The target is a bacterial thioesterase domain-containing protein.

Target sequence: MEHPYAELIGFHFEEQRPGYSRCVLEVGDKHRNPHGVTHGAVLYALADTGMGAALYPTLEPGQMCATIQITMNYFKPVVSGVVTCTTEVVNRGKTVAHLESRLFAGELLVATANGNYSIFTPRGSAS

Starting minibinder sequence: DVERAYAAAGPETRLAFRWLLRQIRELAAGSRDPRRIRVIERSLERLREEARGTSEAAIVDWLVDYLREALRRLQ

The predicted pose of the binder on its target:
Amino acid sequence: MEHPYAELIGFHFEEQRPGYSRCVLEVGDKHRNPHGVTHGAVLYALADTGMGAALYPTLEPGQMCATIQITMNYFKPVVSGVVTCTTEVVNRGKTVAHLESRLFAGELLVATANGNYSIFTPRGSAS
Amino acid sequence: DVERAYAAAGPETRLAFRWLLRQIRELAAGSRDPRRIRVIERSLERLREEARGTSEAAIVDWLVDYLREALRRLQ
């Protein structure tokens, strides 16, 4: 599966199915801020991509989804090692889905996220 | 047997089965990327683990076995 942003940042999926995803990233120098800590935007990228990946398989043909909002809660700095992001669709409504992600460095919970996504069928969708 | 298992499965299990089967078919039609194979394998194992101890355990075992065999034939 081609995913240019995944290649750029260096994350990949370990699991994906309707309502669930798990993606991982090995922290390297390109992810660190000037103080040597993983930039919060990197953790956001895992959560944002993970939420899309968990929701996408629940869509019917012709449907699309788009981020309404994602709230990140950062608990601990990450300096090195592998970050794992697990995401679940908590509620799959007709036009809005709610998702939750948990991010771990090893066994340590370092961040959580919650997000809402719109679900829609584009007008005049291409066939 | 897989057809009977699918017919007896709940809607969430049917959805997961259809999605994973589609992924396997797309893999068969294109590049057989080992990373994608591992993602499918891990997803199948998780589905089996989550069903363990539930009323769907046997149904999920049949469905997962079917999909694992389909995936194995690609390799």
């Amino acid at each position: 599966m081609e995913h240019p942003y995944a290649e750029l940042i260096g994350f990949h999926f370990e699991e994906q199915r309707p309502g669930y995803s798990r993606c991982v990233l090995e922290v390297g120098d390109k992810h660190r801020n000037p103080h040597g800590v993983t930039h919060g935007a990197v953790l956001y990228a895992l959560a944002d991509t993970g939420m899309g990946a968990a929701l996408y398989p629940t869509l019917e043909p012709g449907q699309m989804c788009a981020t309404i909002q994602i709230t990140m809660n950062y608990f601990k700095p990450v300096v090195s090692g592998v970050v794992t992001c697990t995401t679940e669709v908590v509620n799959r409504g007709k036009t809005v889905a709610h998702l939750e992600s948990r991010l771990f460095a090893g066994e340590l919970l370092v961040a959580t996220a919650n997000g809402n996504y719109s679900i829609f069928t584009p007008r005049g969708s291409a066939s | 047997d897989v057809e009977r298992a699918y017919a007896a499965a709940g809607p969430e299990t049917r959805l997961a089965f259809r999605w994973l089967l589609r992924q396997i078919r797309e893999l068969a039609a294109g590049s057989r990327d080992p990373r994608r194979i591992r993602v499918i394998e891990r997803s199948l194992e998780r589905l089996r683990e989550e069903a363990r101890g539930t009323s769907e355990a046997a149904i999920v075992d049949w469905l997962v076995d079917y999909l694992r065999e389909a995936l194995r034939r690609l390799q």

Nothing here is measured in a lab: the structures and the effect of each change are all computed predictions.

## Candidate 1: positions 36, 46 and 50

The starting binder, the first baseline, receives glutamine in place of Arg36, glutamine in place of Arg46 and valine in place of Glu50, all on helix 3. Arg36 has no lasting target contact, while Arg46 forms a salt bridge with target Glu15, as Glu50 does with target Arg17.

The candidate is predicted to bind far worse and is dropped. It has no reliable placement on the target. Losing the salt bridges is a plausible cause, though no single mutation can be blamed.

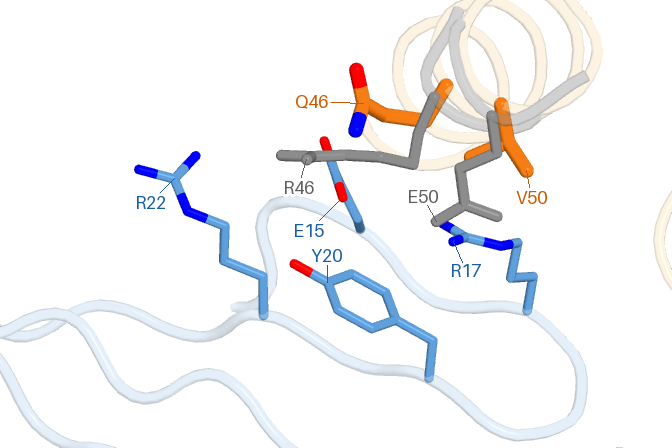
Glutamine in place of Arg46 and valine in place of Glu50, with old side chains gray, new ones orange, and target Glu15, Arg17, Tyr20 and Arg22 blue. These views use one predicted model apiece and draw its polar contacts as dashes; the discussion ignores those that don't recur across predictions.

## Candidate 2: position 35

The mutation is tyrosine in place of Arg35, a helix 3 residue that rests against target His12.

Predicted binding is improved, and this becomes the baseline. Tyr35 keeps the His12 contact, lies against target Phe13 and hydrogen-bonds to its backbone. Binder Arg46 also gains packing and a hydrogen bond with target Tyr20. Tyrosine probably suits this spot because it combines a flat packing surface with a hydroxyl that can reach the target's main chain.

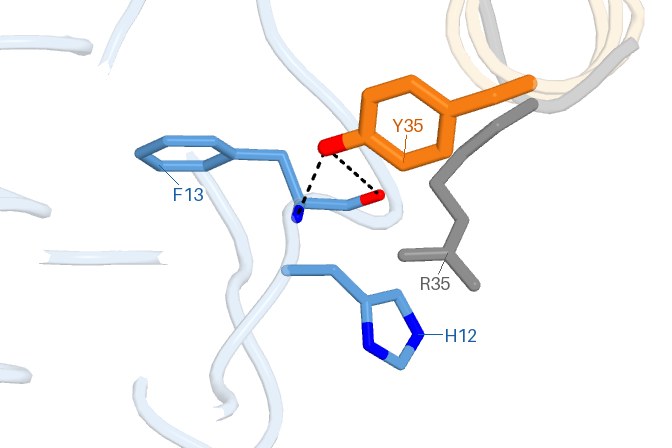
Tyrosine in place of Arg35, beside target His12 and Phe13.

## Candidate 3: position 46

This candidate has isoleucine in place of Arg46. The arginine lies against target Glu15 and Tyr20, with a salt bridge to the former and a hydrogen bond to the latter, but is also near the positive charge of target Arg17.

The modelled interaction gets much weaker, so the baseline stands. No dependable bound arrangement emerges. A likely explanation is that isoleucine offers these polar neighbours neither a charge nor a hydrogen-bonding group.

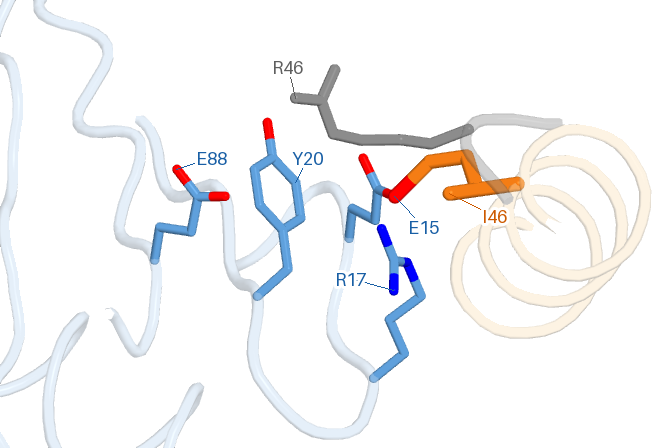
Isoleucine in place of Arg46, with target Glu15, Arg17, Tyr20 and Glu88.

## Candidate 4: position 12

Binder helix 2 takes aspartate in place of Glu12, which makes no consistent contact with the target.

Predicted binding is essentially unchanged, and the mutation is not kept. Asp12 also stays clear of the target, so shortening this acid presumably matters little.

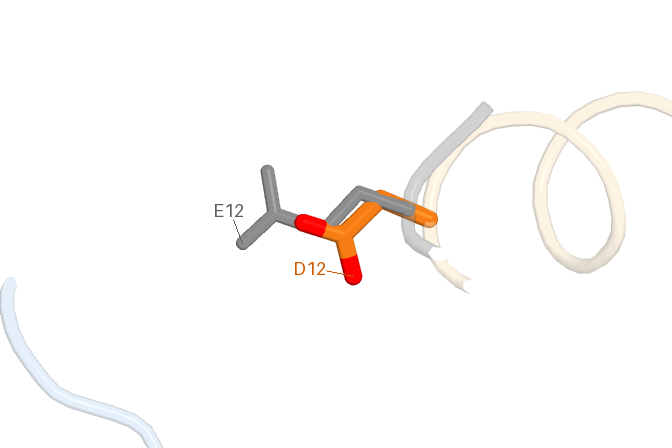
Aspartate in place of binder Glu12, with no target residue near enough to show.

## Candidate 5: position 39

Helix 3 carries methionine in place of Val39, which sits against target Glu14 and Glu15.

This is expected to reduce affinity sharply, and valine stays. Met39 spreads across target Phe13, Glu14, Glu15 and Gln16, but binder Tyr35 loses its packing and backbone hydrogen bond with Phe13. The longer side chain may crowd the tyrosine out of position, so that touching more of the target costs a more useful interaction.

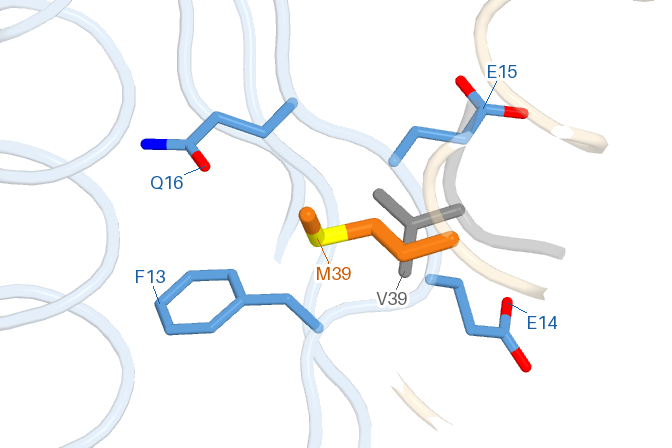
Methionine in place of Val39, against target Phe13, Glu14, Glu15 and Gln16.

## Candidate 6: position 38

The change is lysine in place of Arg38, a helix 3 residue that only grazes target Glu14.

The candidate is predicted to bind worse and is set aside. Lys38 has the same marginal contact, while binder Arg46 loses its hydrogen bond to target Tyr20. A small shift of the helix is possible, but the contacts at position 38 do not explain the result.

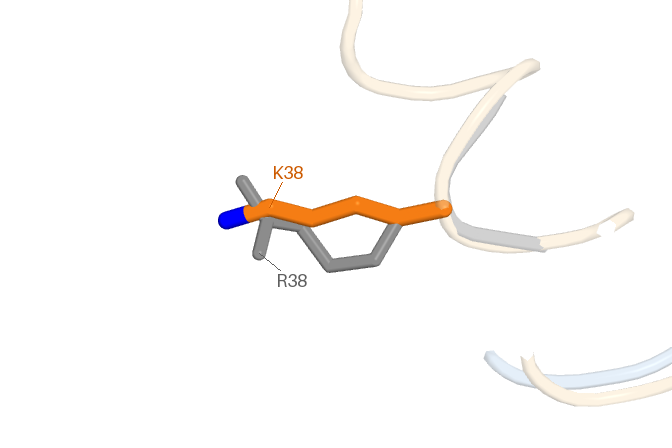
Lysine in place of binder Arg38, shown without target residues.

## Candidate 7: position 62

On helix 4, the binder has valine in place of Trp62, a residue with no stable target contact.

The modelled interaction is about as strong as before, and the baseline keeps tryptophan. Val62 does not engage the target either, which probably explains why so large a change in size is tolerated.

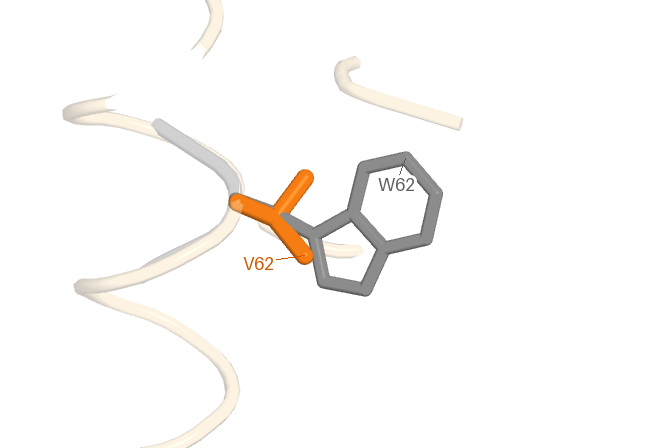
Valine in place of binder Trp62, with no target residue within drawing range.

## Candidate 8: position 46

Here the mutation is serine in place of Arg46. The arginine pairs with target Glu15 and hydrogen-bonds to target Tyr20, while lying close to the like charge of target Arg17.

The mutation is expected to enhance affinity, and Ser46 joins Tyr35 in the baseline. Serine hydrogen-bonds to both Glu15 and Arg17. Its hydroxyl can donate and accept, so it plausibly keeps a link to the acid while turning a repulsive neighbour into a partner. Together with the isoleucine result, this suggests that polar bonding matters more here than positive charge.

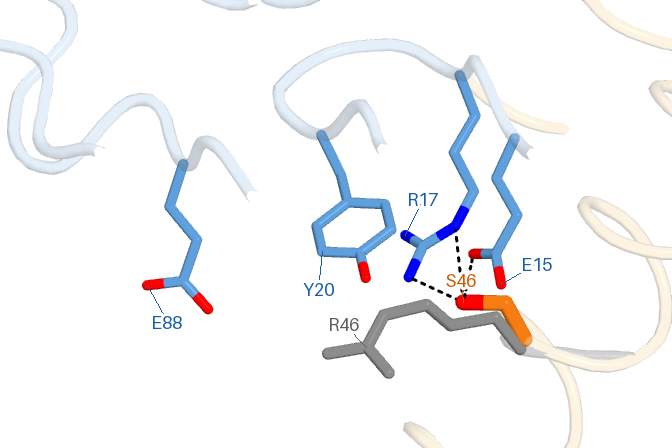
Serine in place of Arg46, among target Glu15, Arg17, Tyr20 and Glu88.

## Candidate 9: positions 35, 43 and 50

Helix 3 receives tryptophan in place of Tyr35, asparagine in place of Ser43 and aspartate in place of Glu50. Tyr35 touches target His12 and bonds to the backbone of target Phe13, Ser43 bonds to the backbone of target Gln16, and Glu50 pairs with target Arg17.

Predicted binding is greatly reduced, and none of the mutations is retained. The complex is too uncertain to read contacts from. Each replacement is chemically similar but differs in reach, which may disturb bonds that depend on precise distances.

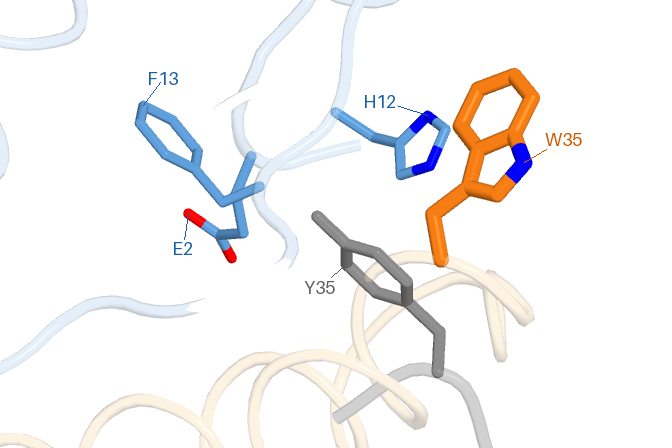
Tryptophan in place of Tyr35, near target Glu2, His12 and Phe13.

## Candidate 10: position 12

Aspartate in place of Glu12 is tried again, now in the binder carrying Ser46. The glutamate still has no regular partner on the target.

Affinity is expected to stay about the same, and Glu12 remains. Asp12 gains no lasting contact, consistent with a position outside the interface.

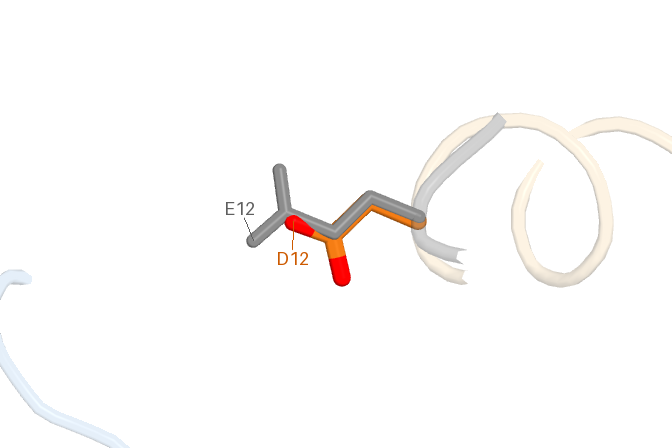
Aspartate in place of binder Glu12, with the target too distant to draw.

## Candidate 11: positions 35, 39 and 43

This candidate combines leucine in place of Tyr35, leucine in place of Val39 and asparagine in place of Ser43. Tyr35 and Ser43 hydrogen-bond to the target backbone at Phe13 and Gln16 respectively, and between them Val39 meets target Glu14 and Glu15.

It is predicted to bind much worse and is discarded. The binder finds no convincing seat. Leucine cannot reproduce the tyrosine's hydrogen bond, and extra bulk at 39 may interfere as methionine seems to, but these effects cannot be separated.

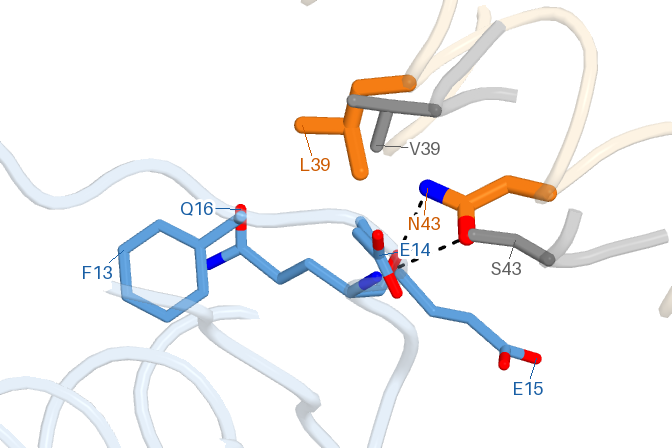
Leucine in place of Val39 and asparagine in place of Ser43, along target Phe13 to Gln16.

## Candidate 12: positions 16, 20 and 47

The mutations are arginine in place of Ala16 and phenylalanine in place of Leu20 on helix 2, with isoleucine in place of Leu47 on helix 3. Ala16 rests on target Pro18, while Leu20 and Leu47 merely brush target Gln16 and Arg17 respectively.

Predicted binding is about unchanged, so the baseline holds. Phe20 and Ile47 both lie against target Arg17, and binder Arg42 gains a hydrogen bond to the backbone of target Glu14. Binder Arg16 keeps the Pro18 contact but brings positive charge near Arg17, which may offset those gains.

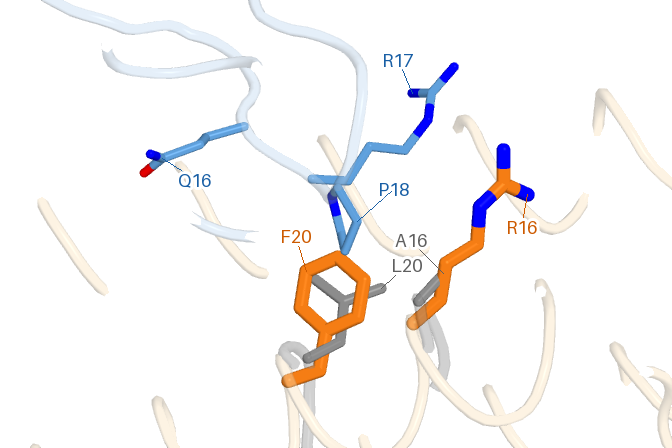
Arginine in place of Ala16 and phenylalanine in place of Leu20, with target Gln16, Arg17 and Pro18.

## Candidate 13: positions 20, 43 and 47

The binder takes glutamine in place of Leu20, alanine in place of Ser43 and tyrosine in place of Leu47. The leucines make only glancing contact with target Gln16 and Arg17, whereas Ser43 hydrogen-bonds to the Gln16 backbone.

The modelled interaction gets far weaker, and the set is rejected. Gln20 now bonds to that backbone, and Ala43 and Tyr47 press against Arg17, but binder Ser46 loses its bond to Arg17. The new contacts apparently fail to replace what the serines provide, although no mutation is tested alone.

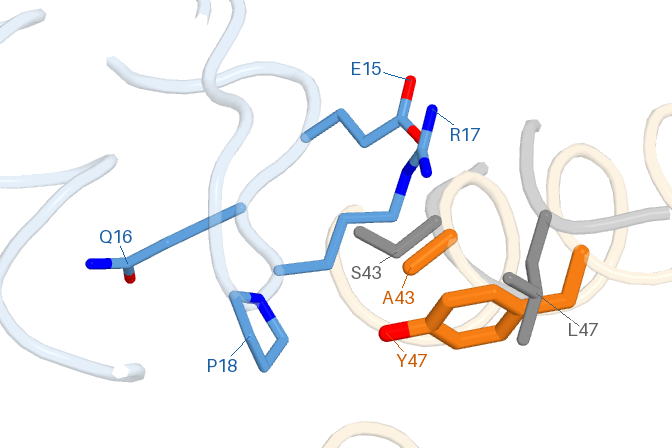
Alanine in place of Ser43 and tyrosine in place of Leu47, beside target Glu15 to Pro18.

## Candidate 14: position 46

The mutation is glutamine in place of Ser46, the binder residue that hydrogen-bonds to target Glu15 and Arg17.

This is expected to reduce affinity, so serine stays. Gln46 leans on Glu15 but makes neither hydrogen bond. Polarity alone seems insufficient, as the longer side chain probably holds its amide away from the spot the hydroxyl occupies.

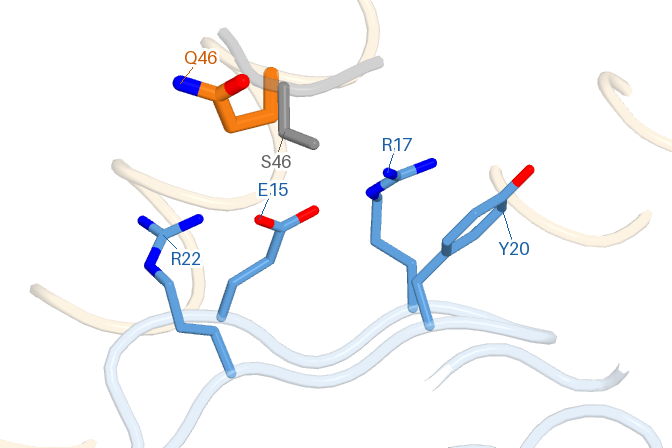
Glutamine in place of Ser46, with target Glu15, Arg17, Tyr20 and Arg22.

## Candidate 15: positions 33, 42 and 50

This candidate has lysine in place of Asp33, valine in place of Arg42 and arginine in place of Glu50. Asp33 lies in a binder loop without a consistent target partner. On helix 3, Arg42 lies along target Glu14 and Glu15, and Glu50 forms a salt bridge with target Arg17.

Predicted binding is severely reduced, leaving the baseline as it is. No trustworthy complex results. Charge reversal at 50 could turn attraction to Arg17 into repulsion, though the other mutations may contribute.

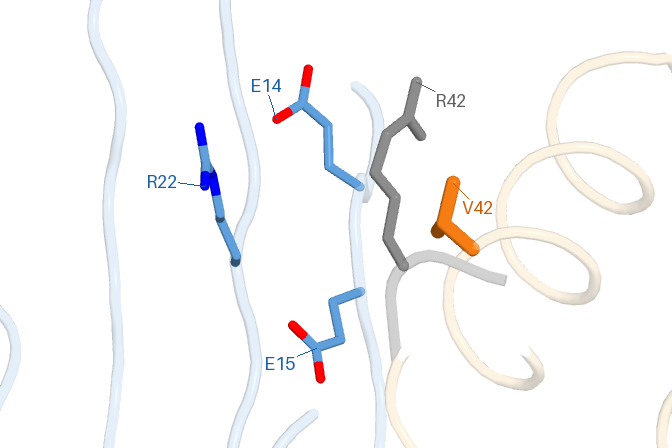
Valine in place of Arg42, near target Glu14, Glu15 and Arg22.

## Candidate 16: positions 16, 19 and 35

The mutations are tyrosine in place of Ala16, phenylalanine in place of Trp19 and leucine in place of Tyr35. From helix 2, Ala16 touches target Pro18, and Trp19 covers target Arg17, Pro18, Tyr56 and Pro57. Tyr35 engages target His12 and the Phe13 backbone.

The candidate is predicted to bind far worse and is not carried forward. Its position on the target is uncertain. A smaller ring at 19, the missing hydroxyl at 35 and crowding at 16 are all possible causes.

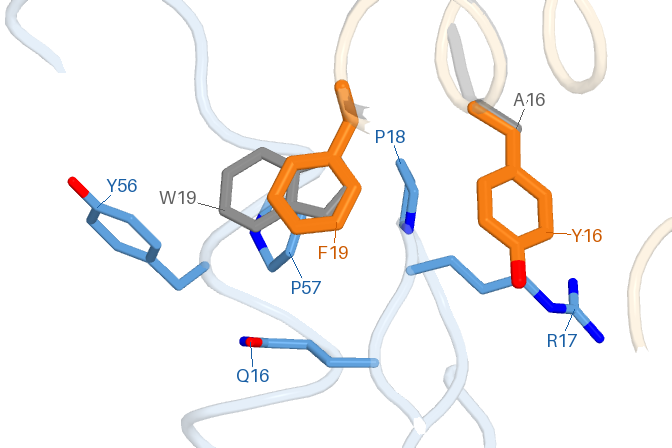
Phenylalanine in place of Trp19 and tyrosine in place of Ala16, overlaid on the baseline's pose with target Gln16, Arg17, Pro18, Tyr56 and Pro57.

## Candidate 17: positions 16, 43 and 46

The binder receives proline in place of Ala16, asparagine in place of Ser43 and threonine in place of Ser46. Ala16 contacts target Pro18, Ser43 bonds to the target backbone at Gln16, and Ser46 bonds to target Glu15 and Arg17.

The modelled interaction gets much weaker, and the baseline is retained. There is no well-defined bound structure to inspect. Proline may distort helix 2, and the larger polar residues may fit poorly where the serines sit.

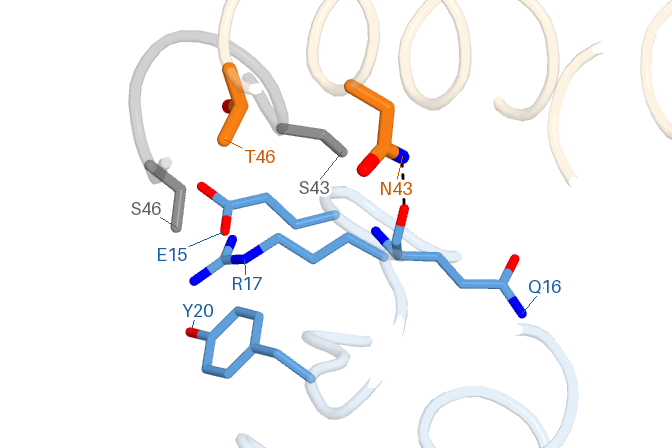
Asparagine in place of Ser43 and threonine in place of Ser46, with target Glu15, Gln16, Arg17 and Tyr20.

## Candidate 18: positions 40, 41 and 42

Helix 3 carries valine in place of Ile40, arginine in place of Glu41 and asparagine in place of Arg42. Of the old residues, only Arg42 consistently meets the target, at Glu14 and Glu15.

The candidate is predicted to bind better, and all three mutations enter the baseline. Asn42 hydrogen-bonds to both the side chain and the backbone of target Glu14, while Val40 and Arg41 stay out of the interface. Trading packing for directed amide bonds is a plausible reason, but the gain belongs to the set, since no mutation is isolated.

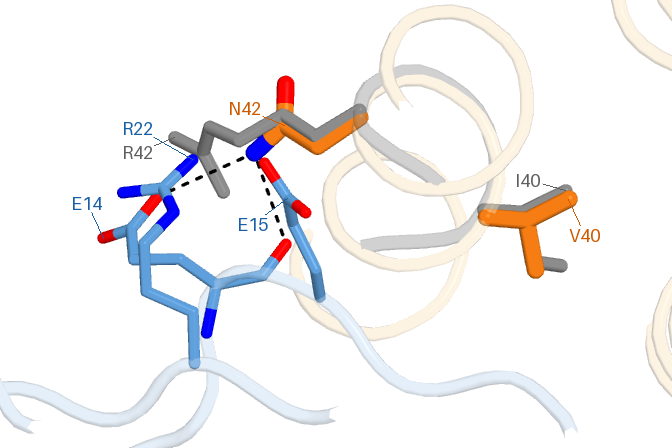
Asparagine in place of Arg42 and valine in place of Ile40, with target Glu14, Glu15 and Arg22.

## Candidate 19: position 16

Helix 2 takes valine in place of Ala16, whose methyl group rests on target Pro18.

Predicted binding is reduced, and alanine stays. Val16 touches target Arg17 as well as Pro18, so the contacts alone do not explain the decline. Size is unlikely to be the whole reason, because arginine is tolerated here within candidate 12. Valine's branching next to the backbone may suit this helical position poorly.

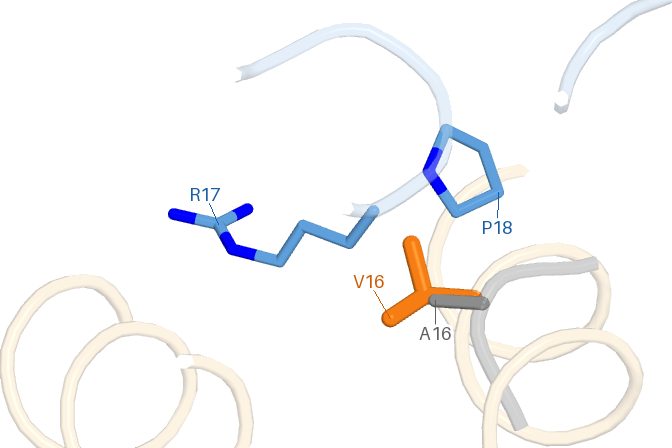
Valine in place of Ala16, against target Arg17 and Pro18.

## The resulting design

Candidate 18 is the best overall and is predicted to bind far better than the starting binder. It differs from the start by carrying Tyr35, Val40, Arg41, Asn42 and Ser46, and its interface is modelled with confidence.

Final sequence: DVERAYAAAGPETRLAFRWLLRQIRELAAGSRDPYRIRVVRNSLESLREEARGTSEAAIVDWLVDYLREALRRLQ

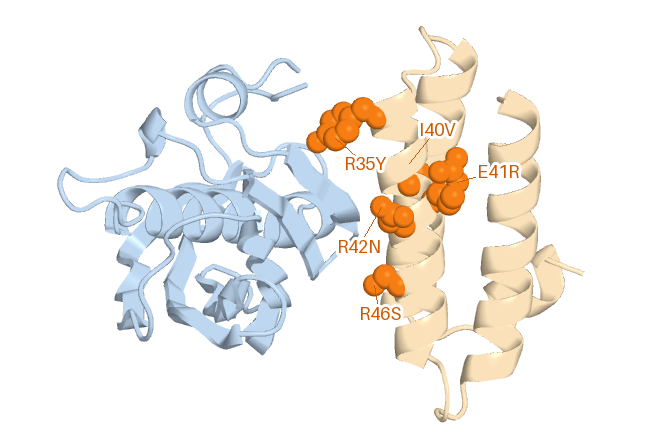
The whole final complex, with the target pale blue, the binder pale orange and the side chains that differ from the start as orange spheres.

## What this target wants from a binder

The predictions favor laying binder helix 3 along the target strand from His12 to Arg17, with side chains that hydrogen-bond to its backbone. Binder Tyr35 does this at target Phe13 while also packing against His12, Asn42 does it at target Glu14, and Ser43 at target Gln16. Position 46 does best with a small hydroxyl that links target Glu15 and Arg17. Tyr35 and Ser46 have the clearest support, since each improves predicted binding as a single mutation.

Around these bonds, the favored design has a compact valine at 39 and complementary charges, with binder Arg38 facing target Glu14 and binder Glu50 facing target Arg17, which binder Leu47 also touches. Helix 2 supplies nonpolar cover: Leu15, Ala16 and Trp19 meet target Pro18, and the broad tryptophan ring extends to target Tyr56 and Pro57. The case for Trp19, Asn42, Ser43 and Glu50 rests on contacts and combined mutations, and Leu15 is never varied.

The predictions disfavor methionine at binder position 39, isoleucine or glutamine at 46, lysine at 38 and valine at 16. Every combination that replaces Tyr35, Ser43 or Glu50 is also predicted to bind far worse, whereas the changes tried at binder positions 12 and 62 make little difference. Added packing is no guarantee of a predicted gain, and is best avoided where it costs an existing hydrogen bond to the target strand.